# Mutations in a nanobody designed against LAMTOR5

Target, Ragulator complex protein LAMTOR5: MESVLEKHLDDTMKSPGVMGVLCTDSHGLNLGSRGTLTEKHAGVVSVLAAQATQLSPDPMDVPVVCLESDNGNILIMKHSDITVAMHKVSS

Starting nanobody: EVQLQASGGGLVQAGGSLRLSCAASRSTHEILLMGWYRQAPGKQRELVASILEGGWTIYPDSVKGRFAISRDNAENTVYLQMNSLKPEDTAVYYCNTINELGQQFWGQGTQVTVSS

Here is the predicted structure of the unmutated complex.
């Protein structure tokens, strides 16, 4: 039986331009991944999200990390006790 | 840029329900994520619910099972159905969007007050 998280990952991959998706917990544990983002990225993604929070000059801010490259963008967002990373190319 | 108009807040007794809505203006960039945050006096802003363009909904444990986020992509509008409200849900609720470029936009907030 497929978990709810696995279904969310699969559905996210169906969105236009999504090349990869990764979900980690607050400790960097890989909760699931698809496509160009794999479990070996989980630790780095979690650290980037945590460090971005410390860079914010306003404690009210909810930062989004965006890594731009020739192969699209990697967007990293901490949502509740999980962190979601998406590799997205523009159409 | 995106402008966000939030509505639906108010005063309600504990155990009651409210439905918040937030309409985003037209944007040249695809809206990747829409969400709701809240901030009570003296507290940090916290996620209440988010919905990604593929339909993935994310909730913290404090509201899971009581709140439901939904999205009308045709109207660029996000909704938050809040059931079984508690006094601890009292806060200013803010909607936001994140577009495909990682740009984040916030609404002005709407007050929700839950009396015992």
């Amino acid at each position: 039986m497929e978990s709810v998280l696995e279904k969310h990952l699969d559905d996210t991959m169906k969105s236009p331009g999504v090349m990869g998706v990764l979900c980690t917990d607050s400790h960097g544990l890989n909760l699931g991944s698809r496509g160009t983002l794999t479990e070996k990225h989980a630790g780095v993604v979690s650290v980037l999200a945590a460090q971005a929070t410390q860079l914010s000059p306003d404690p009210m801010d909810v930062p989004v990390v965006c890594l731009e490259s020739d192969n699209g963008n990697i967007l990293i967002m901490k949502h509740s006790d999980i962190t979601v990373a998406m590799h997205k190319v523009s159409s | 840029e995106v402008q966000l108009q939030a509505s639906g807040g108010g005063l309600v007794q504990a155990g009651g329900s409210l439905r918040l809505s937030c309409a985003a203006s037209r944007s040249t960039h695809e809206i990747l994520l829409m969400g709701w945050y809240r901030q009570a006096p003296g507290k940090q802003r916290e996620l209440v619910a988010s919905i990604l363009e593929g339909g993935w909904t994310i909730y913290p444990d404090s509201v899971k099972g009581r709140f439901a986020i939904s999205r009308d992509n045709a109207e660029n509008t996000v909704y938050l159905q809040m059931n079984s409200l508690k006094p601890e849900d009292t806060a200013v609720y803010y909607c936001n969007t994140i577009n495909e470029l990682g740009q984040q936009f916030w609404g002005q907030g709407t007050q929700v007050t839950v009396s015992s």

The site spans a LAMTOR5 helix (L5 to T12), the loop after it, and a largely hydrophobic sheet that includes V64, L75, M77, H79, M86 and K88. Nanobody CDR2 meets the helix and the adjoining strands, CDR1 lies near target K88, and CDR3 and the framework cover target V62 and V64. Numbering is sequential along each chain and follows no antibody scheme.

All structures and outcomes are computed predictions, untested by experiment. Each design is made from and compared with the parent, the best design up to that point.

## CDR2 at the helix and CDR3 on the sheet

The first design combines W56H and L101K, and predicted affinity decreases sharply. In the parent, nanobody W56 in CDR2 nestles among target L5, H8, L9, C23 and V84, while L101 in CDR3 grazes target C66, N73 and L75. The mutant cannot be placed reliably, but a small, polar histidine probably suits the pocket around position 56 poorly.

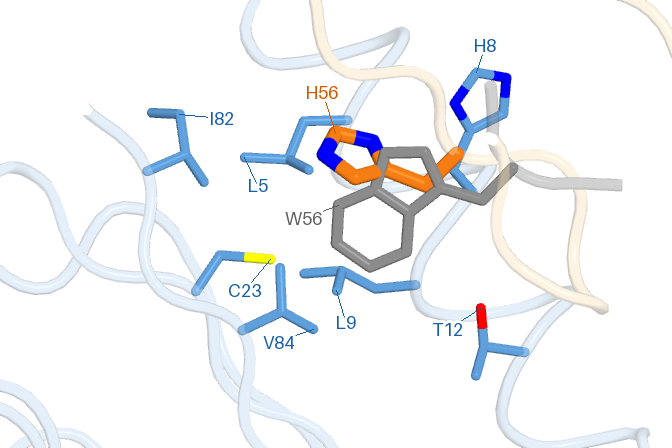
W56H near target L5, H8, L9, C23 and V84, with the old side chain gray, the new one orange and target residues blue. Here and below, any dashes link polar atoms that lie close in one sampled model; a bond that most other predictions lack is treated as absent in the text.

W56F with G102N also gives a large decrease in predicted affinity. Phenylalanine offers the pocket a smaller ring, and asparagine adds a side chain where CDR3 skims target V64 and L75. No dependable pose emerges, and either mutation could be responsible.

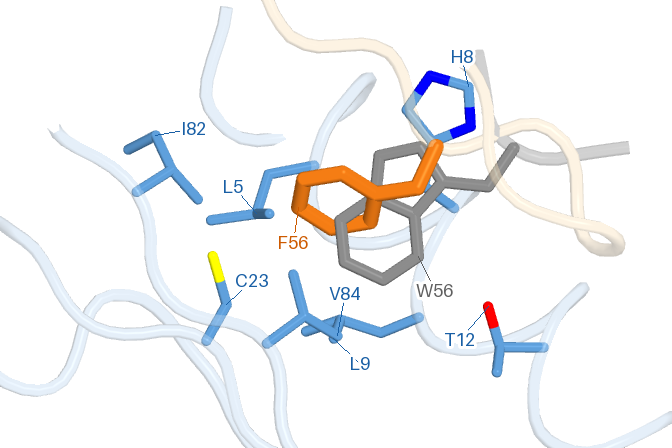
W56F beside target L5, H8, L9, C23 and V84.

With W56F alone, predicted affinity again decreases sharply. The pose is uncertain, but the result suggests that aromatic character is insufficient, and that spanning the gap between helix and sheet takes the larger indole.

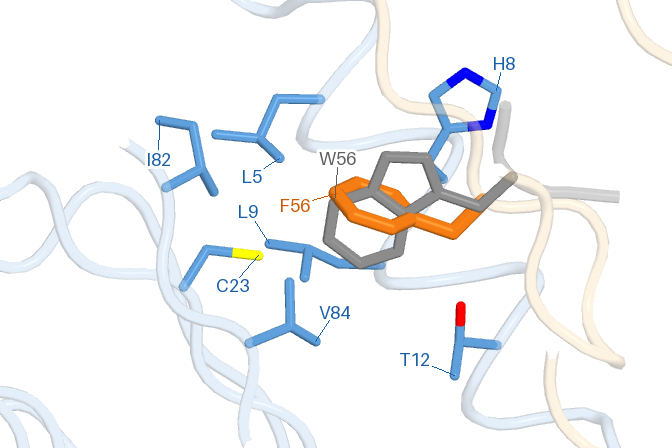
W56F among target L5, H8, L9, T12, C23, I82 and V84.

E53D and I58L, both in CDR2, leave predicted affinity about unchanged. The nanobody nevertheless adopts a different pose. Its residue 53 trades contact with target S15 and a salt bridge to K88 for a salt bridge to K40, and residue 58 moves from target H79 to V65. The parent is retained.

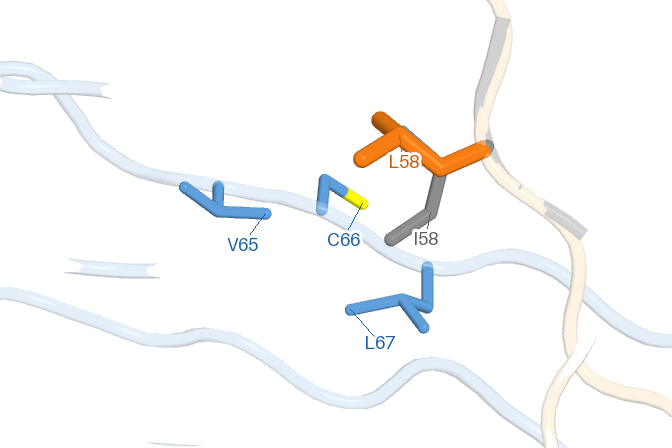
I58L near target V65, C66 and L67, with the parent laid onto the new pose.

G102S on its own decreases predicted affinity greatly. The parent's glycine only brushes target V64 and L75, and the mutant has no reliable placement, so contacts explain little. CDR3 may need a backbone conformation or a close approach that glycine allows.

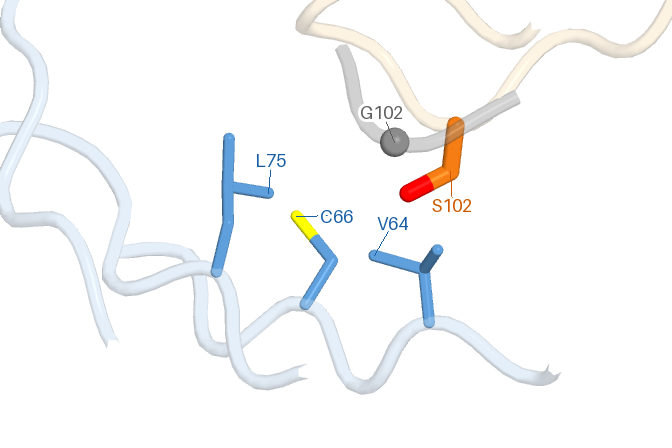
G102S beside target V64, C66 and L75.

Predicted affinity decreases with N99Y in CDR3. The asparagine makes only marginal contact with target L75, and the mutant's pose is unresolved. The bulky ring might disturb the loop itself.

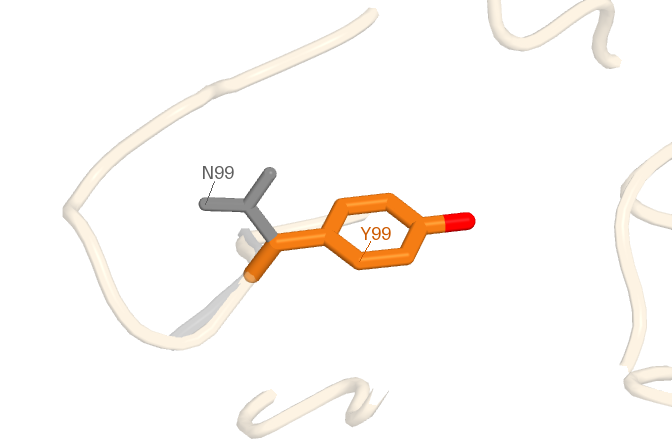
N99Y laid onto the parent's pose, with no target residue close enough to draw.

Pairing W56L with E100S decreases predicted affinity. Leucine is hydrophobic but lacks the indole's broad face, and serine removes a CDR3 charge lying loosely against target N73, L75, K88 and S90. The new contacts are uncertain, and the two effects cannot be separated.

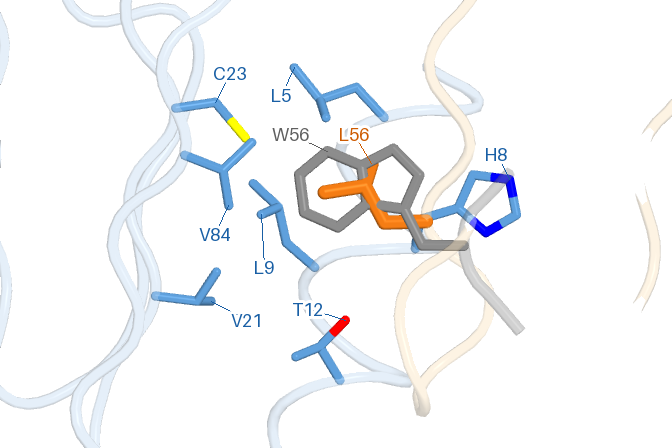
W56L near target L5, H8, L9, V21, C23 and V84.

## CDR1, CDR2 and the surface around target M86

L32R in CDR1 and G55K in CDR2 produce a large decrease in predicted affinity. Nanobody L32 originally rests on target M86 and K88, and G55 lies at the edge of target H8. The mutant finds no convincing pose, perhaps partly because arginine brings positive charge close to target K88.

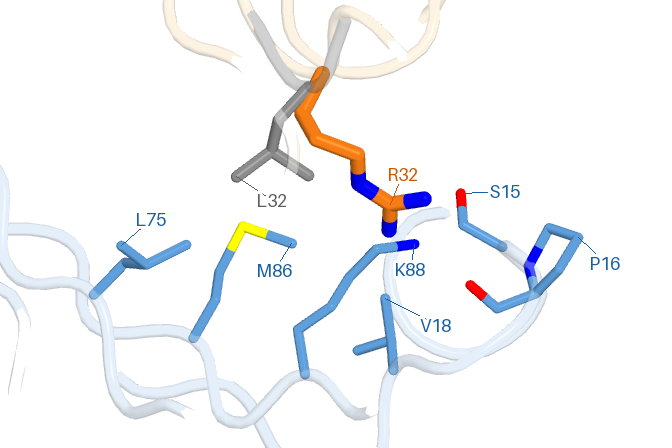
L32R laid onto the parent's pose, near target S15, L75, M86 and K88.

When G54N accompanies W56M, predicted affinity decreases steeply. Nanobody G54 sits lightly against target D11 and S15, where a side chain may be hard to accommodate, and flexible methionine probably fills the nearby pocket less well than tryptophan. No trustworthy pose is available to check either idea.

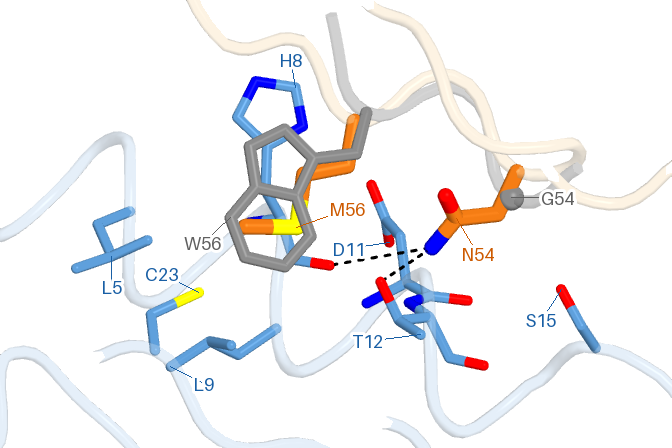
W56M and G54N beside target L5, H8, L9, D11, T12, S15 and C23.

L32I together with L101V increases predicted affinity. Nanobody residue 32 keeps its contact with target K88 and exchanges M86 for L75 and M77, while V101, like the leucine, only grazes target C66, N73 and L75. The β-branched isoleucine may fit this hydrophobic patch better, although neither mutation is tested alone. Both are carried forward.

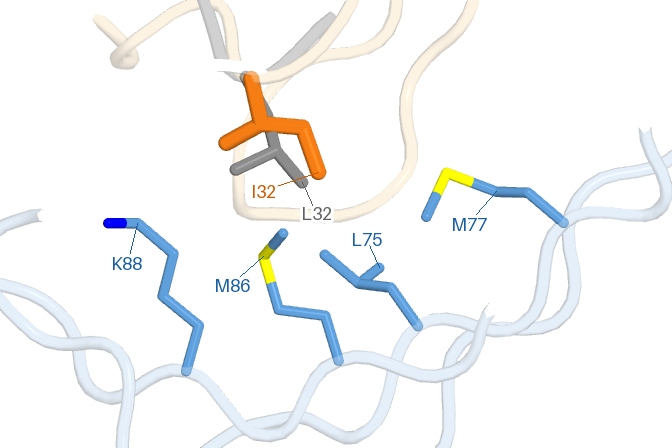
L32I beside target L75, M77, M86 and K88.

On the new parent, W56Q and Y59Q decrease predicted affinity sharply. Glutamine at 56 offers a polar amide to a mostly nonpolar pocket, whereas Y59 in CDR2 has only a glancing contact with target S80 to lose. The missing tryptophan is the likelier cause, though the mutant's placement is uncertain.

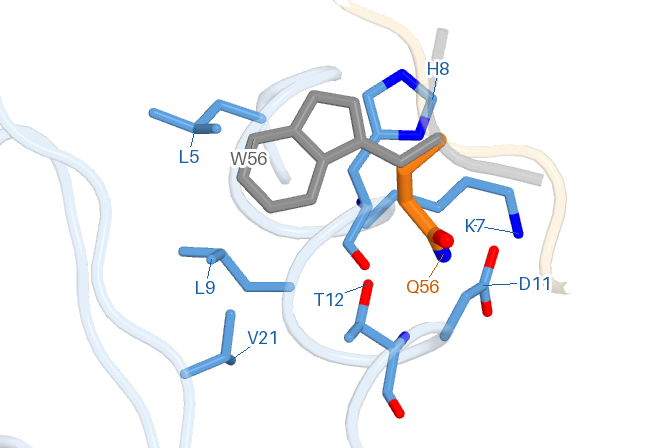
W56Q laid onto the parent's pose, near target L5, H8, L9, T12 and V21.

The single mutation E53T increases predicted affinity. Threonine gives up the salt bridge to target K88, but hydrogen bonds to S15 and lies against both S15 and M86. Nanobody E100 now pairs with that lysine. A short side chain bearing a hydroxyl and a methyl appears well matched to this partly polar spot, and T53 joins the parent.

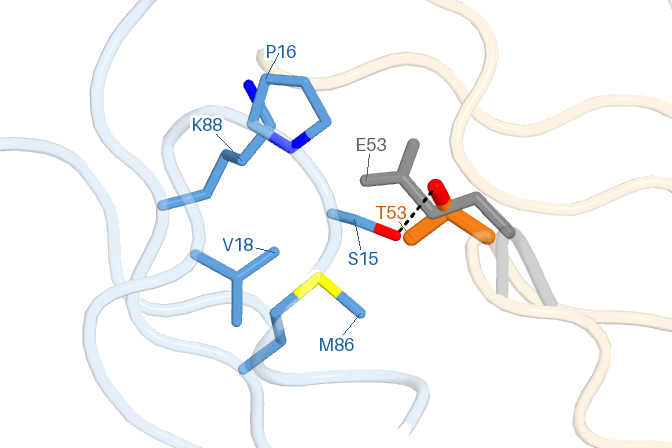
E53T among target S15, P16, V18, M86 and K88.

A large decrease in predicted affinity follows G54W with Y59S. The parent's G54 hydrogen bonds to target S15 through its backbone; the tryptophan instead contacts target D11, T12, S15 and M86 and hydrogen bonds to T12. Nanobody T53 loses its hold on target S15, E30 loses a hydrogen bond to target S91, and S59 makes no lasting contact. The added bulk seems to displace more useful interactions than it supplies.

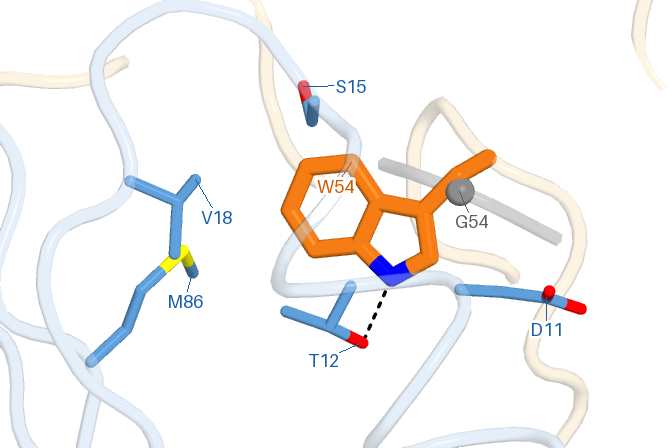
G54W beside target D11, T12, S15, V18 and M86.

## The loops across the target's strands

W56F combined with Q104V decreases predicted affinity. Phenylalanine still reaches target L5, H8 and C23 but misses L9 and V84, consistent with an underfilled pocket. In CDR3, valine touches target V64 but cannot reproduce glutamine's hydrogen bond to the V62 backbone.

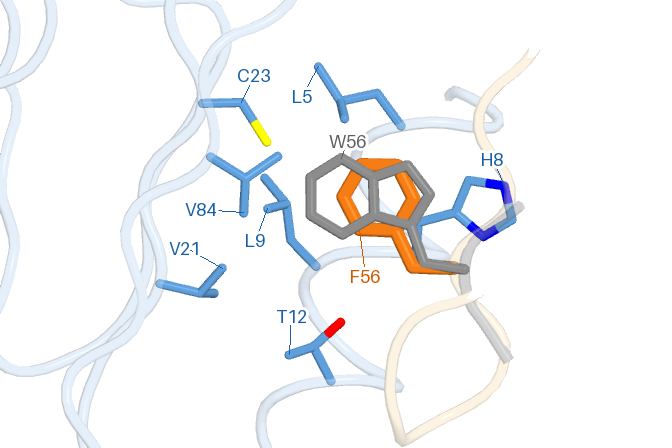
W56F with target L5, H8, L9, T12, V21, C23 and V84.

With Y59H and G102R, predicted affinity decreases greatly. The arginine lies against target C66 and forms a salt bridge with E68, while the histidine makes no steady contact. The pose shifts: nanobody G54 and W56 gain hydrogen bonds to the helix, but I32 leaves target L75 and M77, and E30 loses target S91. The new polar contacts apparently fail to compensate.

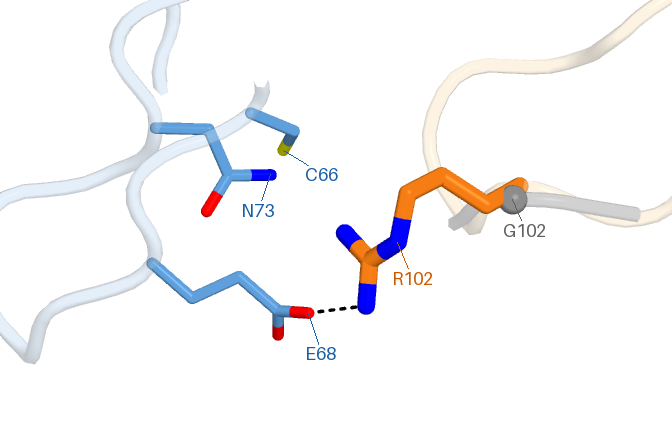
G102R near target C66, E68 and N73, with the parent laid onto the new pose.

The reversion I32L, made alongside W56F, decreases predicted affinity sharply. Leucine contacts target K88 in place of L75 and M77, and phenylalanine again falls short of target L9 and V84. Although nanobody L52 gains target M86, nanobody I98 loses M77, suggesting poorer hydrophobic contact in both regions.

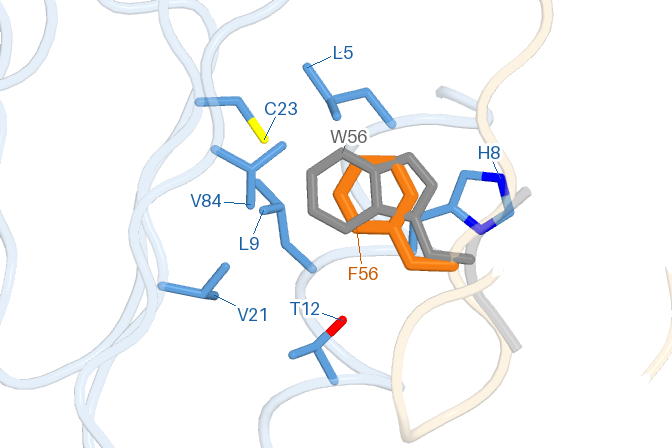
W56F near target L5, H8, L9, C23 and V84.

T53D alone causes a large decrease in predicted affinity. Aspartate abandons target S15 and M86 for a salt bridge to K40 and a hydrogen bond to H41, and nanobody E30, L47 and I58 lose contacts elsewhere. The earlier D53 also paired with target K40, with little net effect; the cost here probably reflects the loss of threonine's better fit.

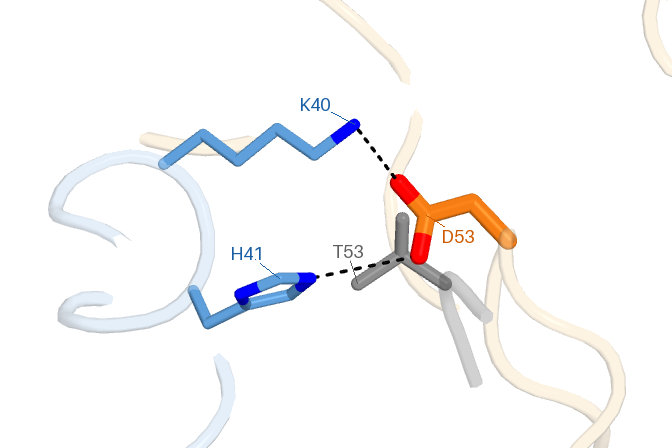
T53D near target K40 and H41, with the parent laid onto the new pose.

For W56F with N99D, predicted affinity decreases. The smaller ring once more lacks target L9 and V84, and nanobody I58 loses target I82. Residue 99 stays at the fringe of target L75, so the contacts point mainly to the pocket.

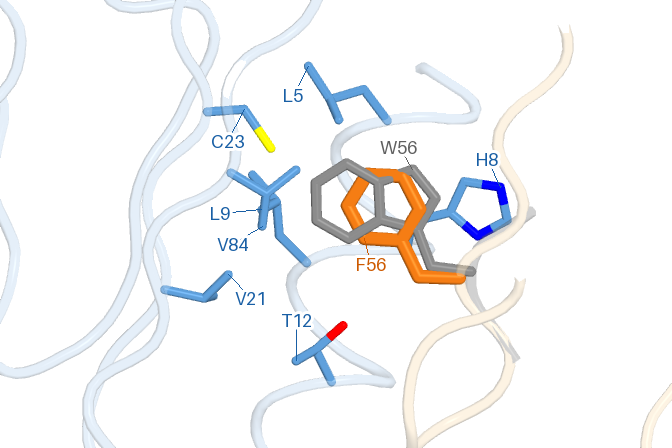
W56F beside target L5, H8, L9, V21, C23 and V84.

S50N in CDR2 and Q103R in CDR3 increase predicted affinity, and both are kept. Asparagine preserves serine's hydrogen bond to target H79, and residue 103 has no persistent target contact before or after. Nanobody E100 gains contact with target S90, while I32 loses target M77 and L33 loses target H79. These changes do not clearly explain the gain or assign it to either mutation.

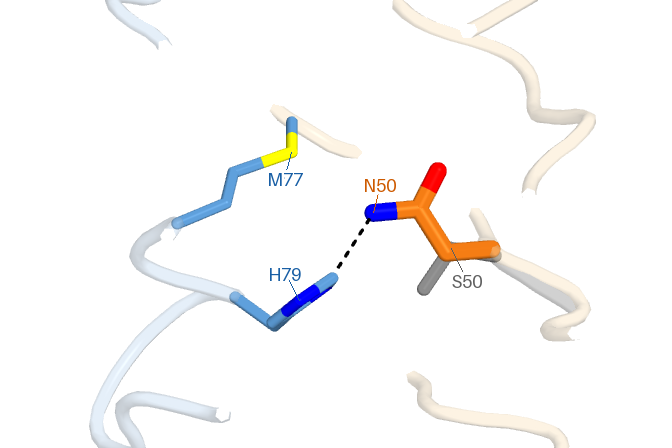
S50N beside target M77 and H79.

## The interface as a whole

The best design carries L32I, S50N, E53T, L101V and Q103R. Its predicted affinity is far higher than that of the starting nanobody, and its interface is modelled with confidence.

Final nanobody: EVQLQASGGGLVQAGGSLRLSCAASRSTHEIILMGWYRQAPGKQRELVANILTGGWTIYPDSVKGRFAISRDNAENTVYLQMNSLKPEDTAVYYCNTINEVGRQFWGQGTQVTVSS

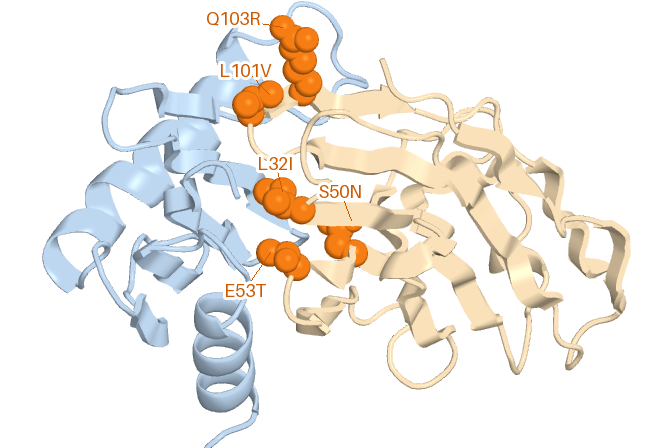
The final complex, with LAMTOR5 pale blue, the nanobody pale orange and the side chains that differ from the start as orange spheres.

The predictions most consistently favor tryptophan at nanobody position 56, reaching from target L5, H8 and L9 to C23 and V84. Every design that replaces it fares worse, although only phenylalanine is tested alone. At 53 they favor threonine over an acidic residue, facing target S15 and M86. Isoleucine at 32 against target L75 is favored together with V101, and asparagine at 50, bonded to target H79, together with R103.

Around these positions, the modelled interface uses acidic E30 and E100 to pair with target K88, hydrophobic I98 to cover target V64 and M77, and aromatic Y37 and W106 against target V62, whose backbone hydrogen bonds to nanobody Q104. The predictions favor keeping glycine at 102 and, less certainly, at 54. They disfavor smaller residues at 56, tyrosine at 99, and added bulk or charge that wins new contacts at the expense of those with target S15 and the hydrophobic sheet.